Reshaping a nanobody against a Veillonella GIY-YIG nuclease family protein

The starting design is a nanobody that lays its CDR3 loop along a strand of its target, a GIY-YIG nuclease family protein from Veillonella. All structures and binding effects here come from computation, not measurement.

Target: MHYIYLVRCSDDSLYCGWTTDLKRRIDAHNGHIPGGAKYTRGRRPVTLVYAESFHQKQEAQRREYAIKRMTKTKKLRLIKGAK

Starting nanobody: QVQLQESGGGLVQAGGSLRLSCAASGSSISDYSMGWYRQAPGKEREFVAGIASGVGAKYADSVKGRFTISRDNAKNTVYLQMNSLKPEDTAVYYCAVNTRPGRIFLGDNPEAYDYWGQGTQVTVSS

This is the structural model for those sequences.
């Protein structure tokens, strides 16, 4: 499975990424294991608030690109379950 | 399409325990986000606990350490183990599910859930 996800950071900003392992990726963002991202390193702790799963890597990458271009307001609508 | 039926509610003394069950039919729940909500008389429905495949569980602050959500995929059932019950826990408890394909919600927004059960009454006496 390929995932795209949104985490809420300590400053209430949202970060979008992709991974094959959500739990491991969130642990890395929070510094519990190596890895993570420069953006989230200074904004810990981060909390997973939304994800989408895909069978194909290319689908996940396309969706990640689309979500990263969204405004914060639109990302918040995804998190709230807006259709 | 998905039907949810809660059970396991009842009258219990403060400090006691109950286990609520939410049996699902019409579809397998193994890949869905599911949650428990409660509504006391005169209050708005509030989030209690949620569980999502590949992510884990989330709890309201008022129940952390006392309640545990779990899922048994073989029985197509979600449970809420409620320990150290208080009169403030008195409410109708509702089970909810998000069936949208590929969407994973672990937030406390009731709009994320598209099917709801009928509810089961929990009454905690002093």

Numbering runs sequentially along each chain, without an antibody scheme. The binder's Gly102 and Ile104 form backbone hydrogen bonds with the target's strand at Ser53 and Ala51. Nearby, the binder's Arg100 and Asn109 reach the target's Gly81 and Lys80, and Val55 in CDR2 rests on the target's Leu48. Each trial changes the baseline, the best design so far.

The first trial is G56A+R103L+I104Y+F105Y. Binder Gly56 has no steady contact, Arg103 bonds to the target's Tyr50 and Glu52, Ile104 lies against its Tyr3 and Ala51, and Phe105 against its Tyr50 and Gly81. Does this strengthen or weaken the complex? It is predicted to weaken it. No reliable pose emerges, so blame cannot be assigned.

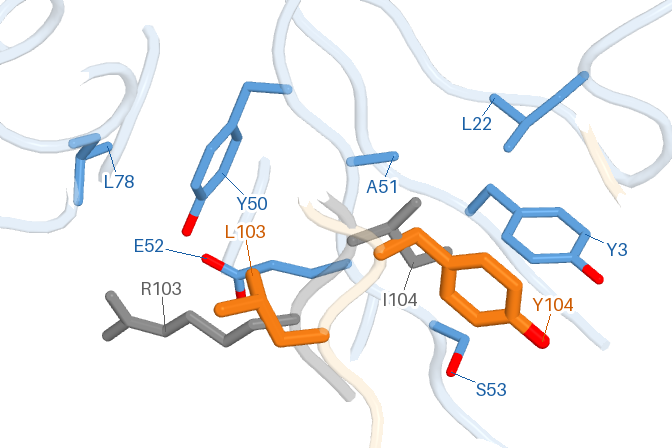
I104Y and R103L near target Tyr50, Ala51 and Glu52, with old side chains gray, new ones orange and target residues blue. Dashes in these pictures mark polar contacts in a single prediction; the text goes by what most predictions agree on, which may be fewer bonds.

In G54V+V55A+R103G+A112S, binder Val55 starts against target Leu48 and Arg103 against Glu52, while Gly54 and Ala112 only graze the target. Is this variant a stronger binder? No, it is predicted to be weaker. Its placement is uncertain; shrinking two contacting side chains may remove support.

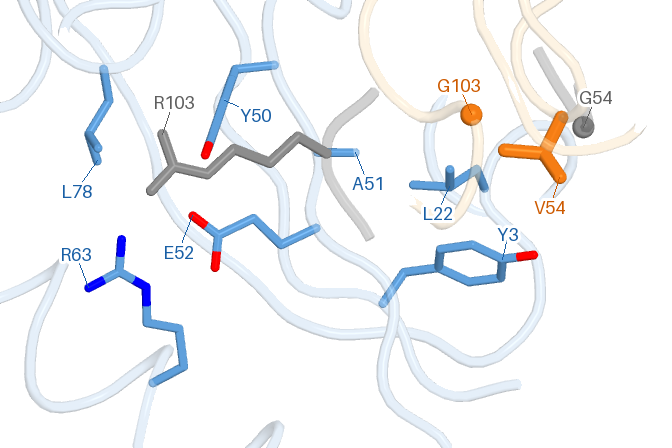
R103G and G54V, laid onto the baseline pose, near target Leu22, Tyr50 and Glu52.

G54I+G56E+F105Y+A112S alters three binder positions with little or no contact, plus Phe105, which meets target Tyr50 and Gly81. Does it bind more tightly than the baseline? No, less tightly, by prediction. The model finds no convincing arrangement, leaving the cause open.

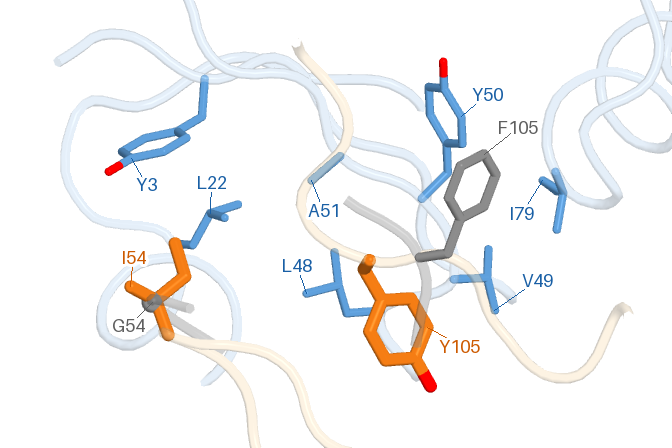
F105Y and G54I near target Leu22, Tyr50 and Ile79.

G54Y+R103L replaces a binder glycine that brushes target Leu22 and Lys23, and the arginine paired with target Glu52. Does the complex strengthen or weaken? In the model it weakens, with no dependable pose. Leucine cannot complement glutamate's charge, though bulk at position 54 could also matter.

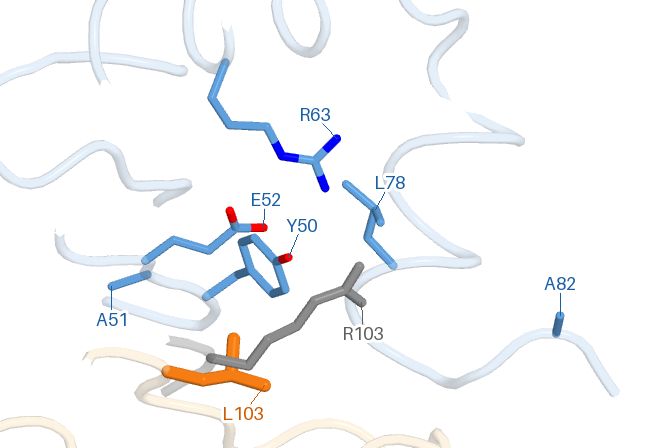
R103L near target Tyr50, Glu52 and Arg63.

Consider S53R+G102N+I104Y+L106Y. Binder Ser53 and Leu106 lack steady contacts, while Gly102 and Ile104 pair with the target's strand. Is this a stronger binder? Yes, it is predicted to be stronger, and becomes the baseline.

Binder Tyr106 now covers target Leu48 through Ala51, bonding backbone to backbone with Val49. Binder Tyr104 spreads over target Ala51 through Ser53, and both it and Asn102 add hydrogen bonds to that serine. Binder Arg53 just reaches target Leu22. Broader coverage of the strand probably helps, though no change is isolated.

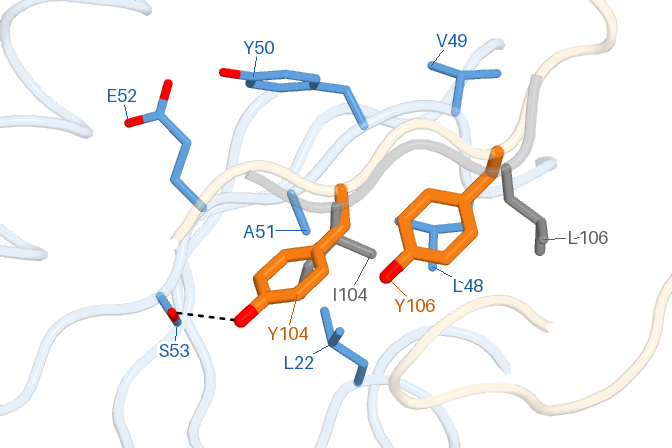
I104Y and L106Y along target Leu48 through Ser53.

R100L+F105Y+Y106L changes binder Arg100, now just brushing target Gly81, Phe105, set against target Tyr50, Ile79 and Gly81, and the strand-covering Tyr106. Is binding tighter? No, it is computed to be far looser. The pose becomes uncertain, plausibly because two neighbouring aromatic contacts are disturbed.

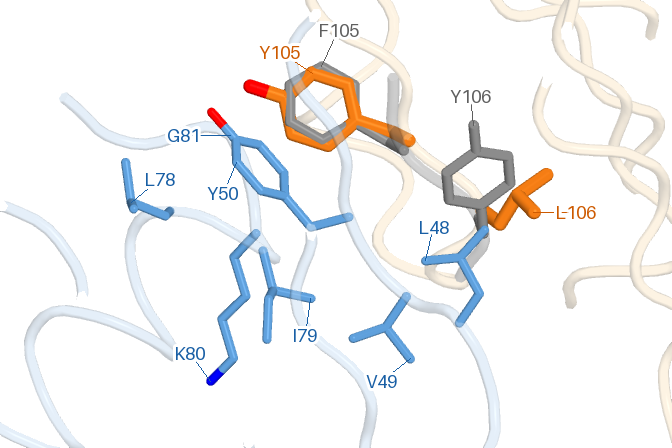
F105Y and Y106L near target Val49, Tyr50 and Ile79.

With R53K+R103P+Y106A, the binder residues replaced are Arg53, grazing target Leu22, Arg103, paired with Glu52, and Tyr106, on the strand. Does this strengthen or weaken the complex? It greatly weakens the modelled complex, and no trustworthy pose remains. Proline may distort the pairing backbone, and alanine offers little surface.

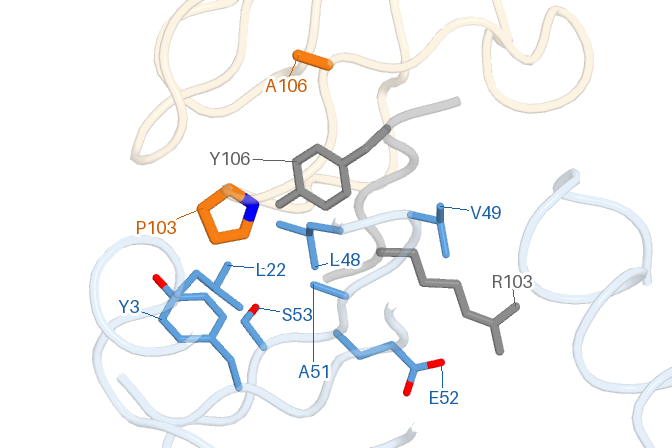
Y106A and R103P, laid onto the baseline pose, near target Leu48, Val49 and Glu52.

N102T+Y104S changes the two binder residues that hydrogen-bond to target Ser53. Is the variant stronger? No, it is predicted to be much weaker, with no clear placement. Both replacements can form hydrogen bonds, so the tyrosine's reach and broad ring may be what is missing.

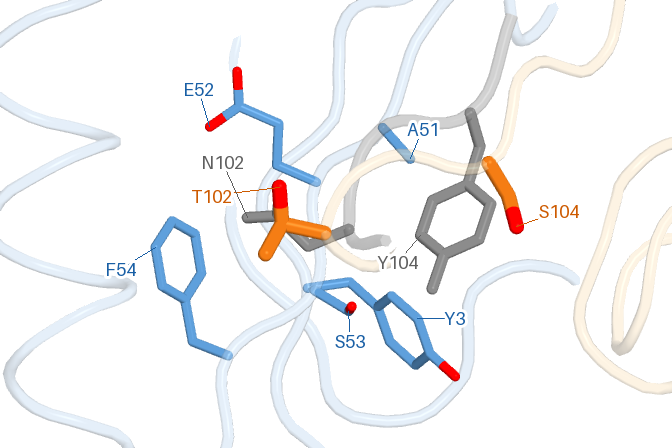
Y104S and N102T, laid onto the baseline pose, near target Ala51, Glu52 and Ser53.

Take R103K+F105L+E111G. Binder Arg103 pairs with target Glu52 but lies near the like-charged Arg63, Phe105 meets target Tyr50, Ile79 and Gly81, and Glu111 skims target Lys80 and Gly81. Does it bind more tightly? No, far less tightly in the prediction. The pose is unresolved; losing the phenyl ring is one possible cause.

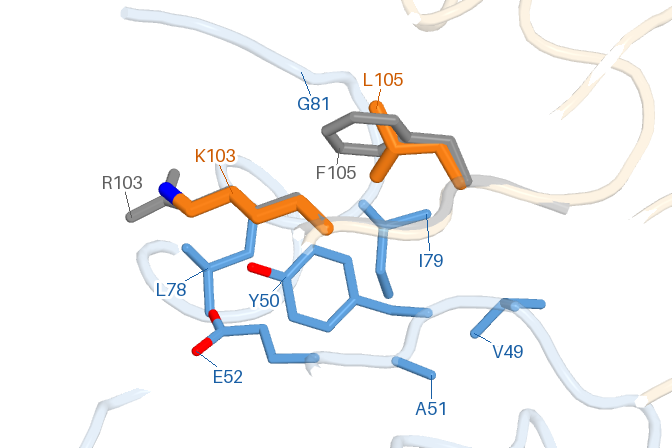
F105L and R103K near target Tyr50, Glu52 and Ile79.

P101I+F105P+Y106H+E111Q alters the binder's rings on either side of target Tyr50 in the interface, plus Pro101 and Glu111, which make only glancing contact. Does the complex strengthen or weaken? It is expected to weaken sharply. No credible pose appears, and moving a proline within CDR3 may reshape the loop.

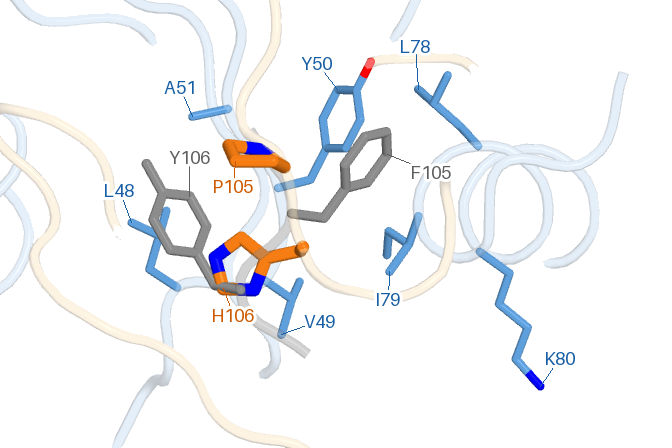
Y106H and F105P near target Val49, Tyr50 and Ile79.

A57G+K58Q+R103K changes two CDR2 residues without steady contacts, and binder Arg103, near target Glu52 and Arg63. Is this a stronger binder? Yes, it is predicted to be much stronger, and all three changes carry forward.

Binder Lys103 only brushes target Tyr50 through Glu52, Gln58 grazes target Thr47 and Leu48, and Gly57 stays clear. Binder Arg53 gains packing and a hydrogen bond with target Tyr3, and Arg100 settles on Gly81, though Asn102 loses one bond. Eased repulsion from target Arg63 or a repositioned CDR2 might contribute. Since lysine is tolerated here, its earlier loss more likely reflects F105L or E111G.

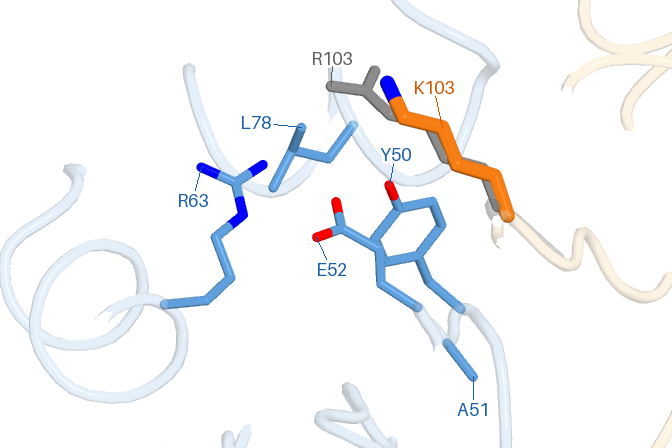
R103K near target Tyr50, Glu52 and Arg63.

In R100N+E111S, binder Arg100 begins hydrogen-bonded to target Gly81, and Glu111 hardly reaches target Lys80. Does it bind more tightly? Yes, more tightly by computation, making it the baseline. Binder Asn100 has no steady contact, but Ser111 bonds to the backbone of target Lys80. Binder Lys103 now packs against target Tyr50 and Glu52, and Tyr104 against Tyr3. Shorter side chains may let the loop sit closer.

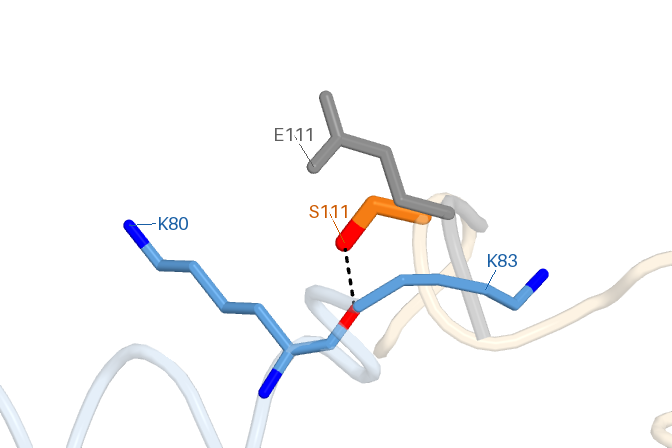
E111S near target Lys80 and Lys83.

N102Q+D114E lengthens binder Asn102, bonded to target Ser53, and Asp114, salt-bridged to target Lys83. Does this strengthen or weaken the complex? Neither, in the prediction, so the baseline stays. Binder Gln102 still holds target Ser53, while Glu114 loses the bridge. Other contacts shift, including a new salt bridge from binder Asp108 to target Arg8, so gains and losses may cancel.

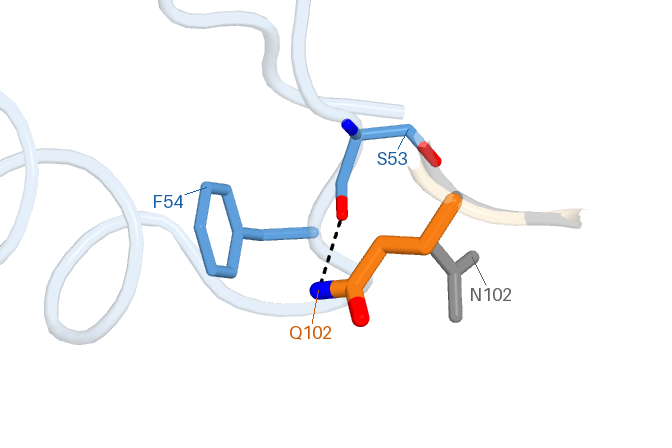
N102Q near target Ser53 and Phe54.

K103F+Y104R replaces binder Lys103, against target Tyr50 and Glu52, and Tyr104, spanning target Tyr3 and Ala51 through Ser53. Is it stronger? No, it is modelled as far weaker and cannot be placed reliably. Exchanging the order of charge and ring probably mismatches both surfaces.

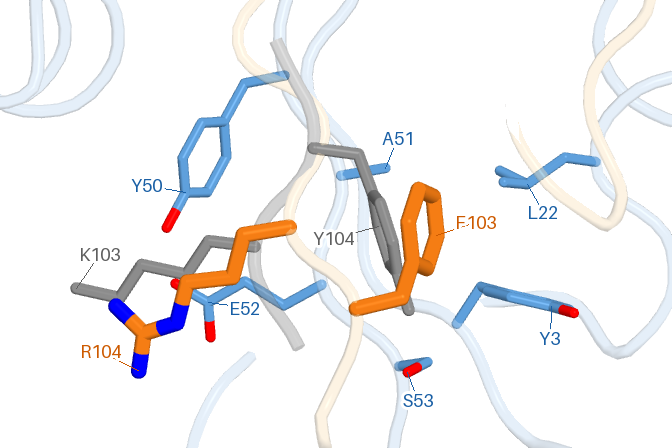
Y104R and K103F near target Tyr3, Tyr50 and Glu52.

N102K+Y104W+S111E+A112E changes the binder's two partners of target Ser53 and two residues bonded to the backbone of target Lys80. Is binding tighter? No, it is predicted to be much looser. No firm pose results, perhaps because larger side chains crowd both patches.

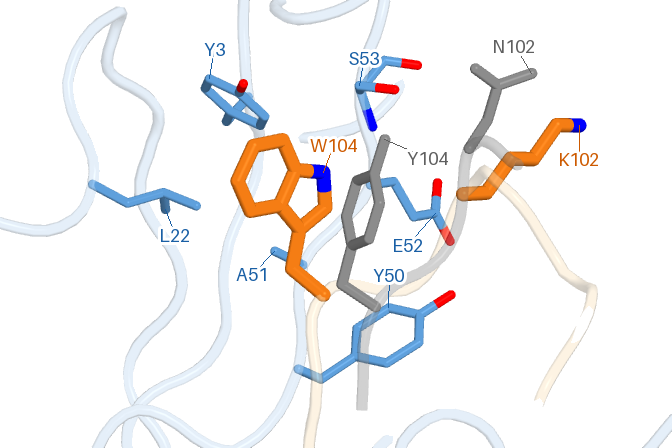
Y104W and N102K, laid onto the baseline pose, near target Tyr3, Glu52 and Ser53.

K103R+Y104I+Y106L restores three original binder residues in place of the lysine and two tyrosines lining the target's strand. Does the complex strengthen or weaken? The predicted complex weakens greatly.

Binder Arg103 bonds to target Tyr50, Leu78 and Ala82, but Ile104 no longer reaches target Glu52 or Ser53, and Leu106 covers only target Leu48 and Val49. Binder Arg53 also loses target Tyr3. The arginine's bonds apparently cannot compensate for the lost coverage.

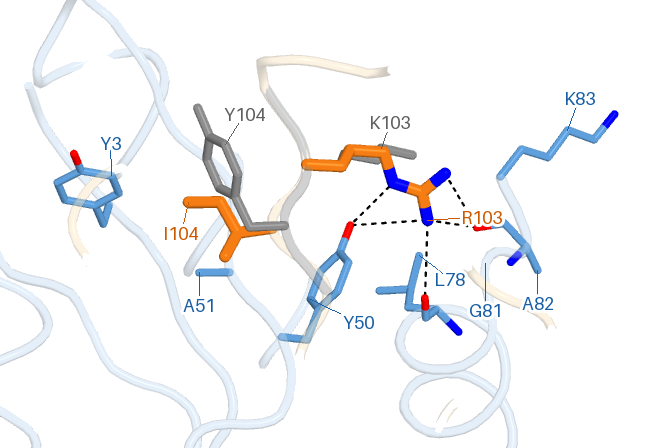
Y104I and K103R near target Tyr3, Tyr50 and Leu78.

F105V+Y106L replaces binder Phe105, against target Tyr50, Ile79 and Gly81, and Tyr106, along target Leu48 through Ala51. Is this a stronger binder? No, it is computed to be far weaker, and its position is uncertain. Both replacements are hydrophobic, suggesting that ring size and shape matter too.

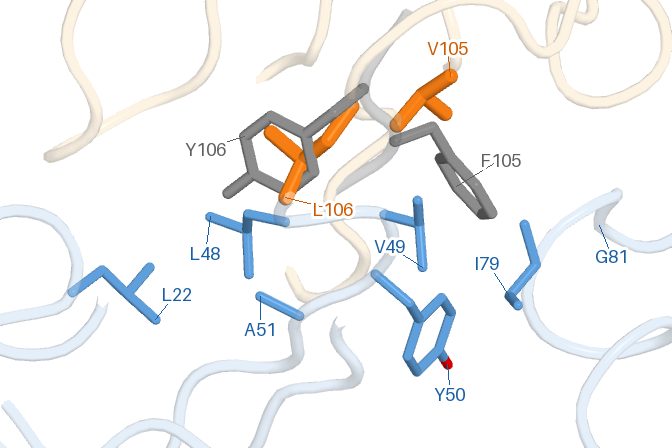
Y106L and F105V near target Leu48, Tyr50 and Ile79.

The best design carries S53R+A57G+K58Q+R100N+G102N+R103K+I104Y+L106Y+E111S. It has a confidently modelled interface and is predicted to bind far better than the start.

Final nanobody: QVQLQESGGGLVQAGGSLRLSCAASGSSISDYSMGWYRQAPGKEREFVAGIARGVGGQYADSVKGRFTISRDNAKNTVYLQMNSLKPEDTAVYYCAVNTNPNKYFYGDNPSAYDYWGQGTQVTVSS

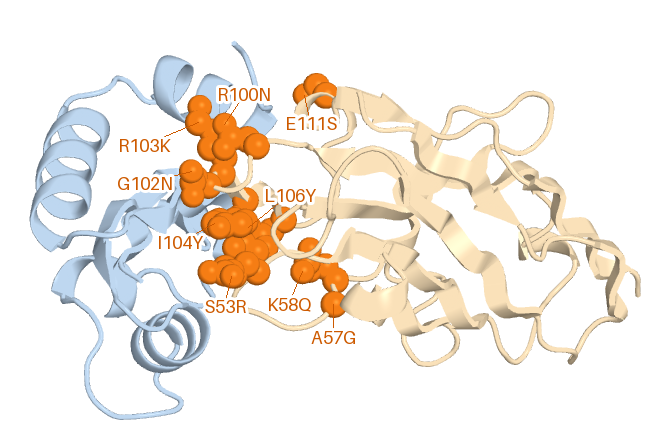
The final complex, target pale blue and binder pale orange, with side chains that differ from the start as orange spheres.

What does this target want? The predictions favor a CDR3 that pairs with its strand and covers it with rings: binder Tyr104 over target Tyr3 and Ala51 through Ser53, Phe105 against target Tyr50, Ile79 and Gly81, and Tyr106 along target Leu48 through Ala51. They favor an amide at binder position 102 for target Ser53, lysine at 103 beside target Glu52, and small residues at 111 and 112 for the backbone of target Lys80. From CDR2, Arg53 adds support at target Tyr3, and Val55 at target Lys23 and Leu48.

They argue against shrinking the three rings, putting proline in the strand-pairing segment, or placing a hydrophobic residue at binder position 103. Because every trial combines changes, these preferences are inferences about groups of residues.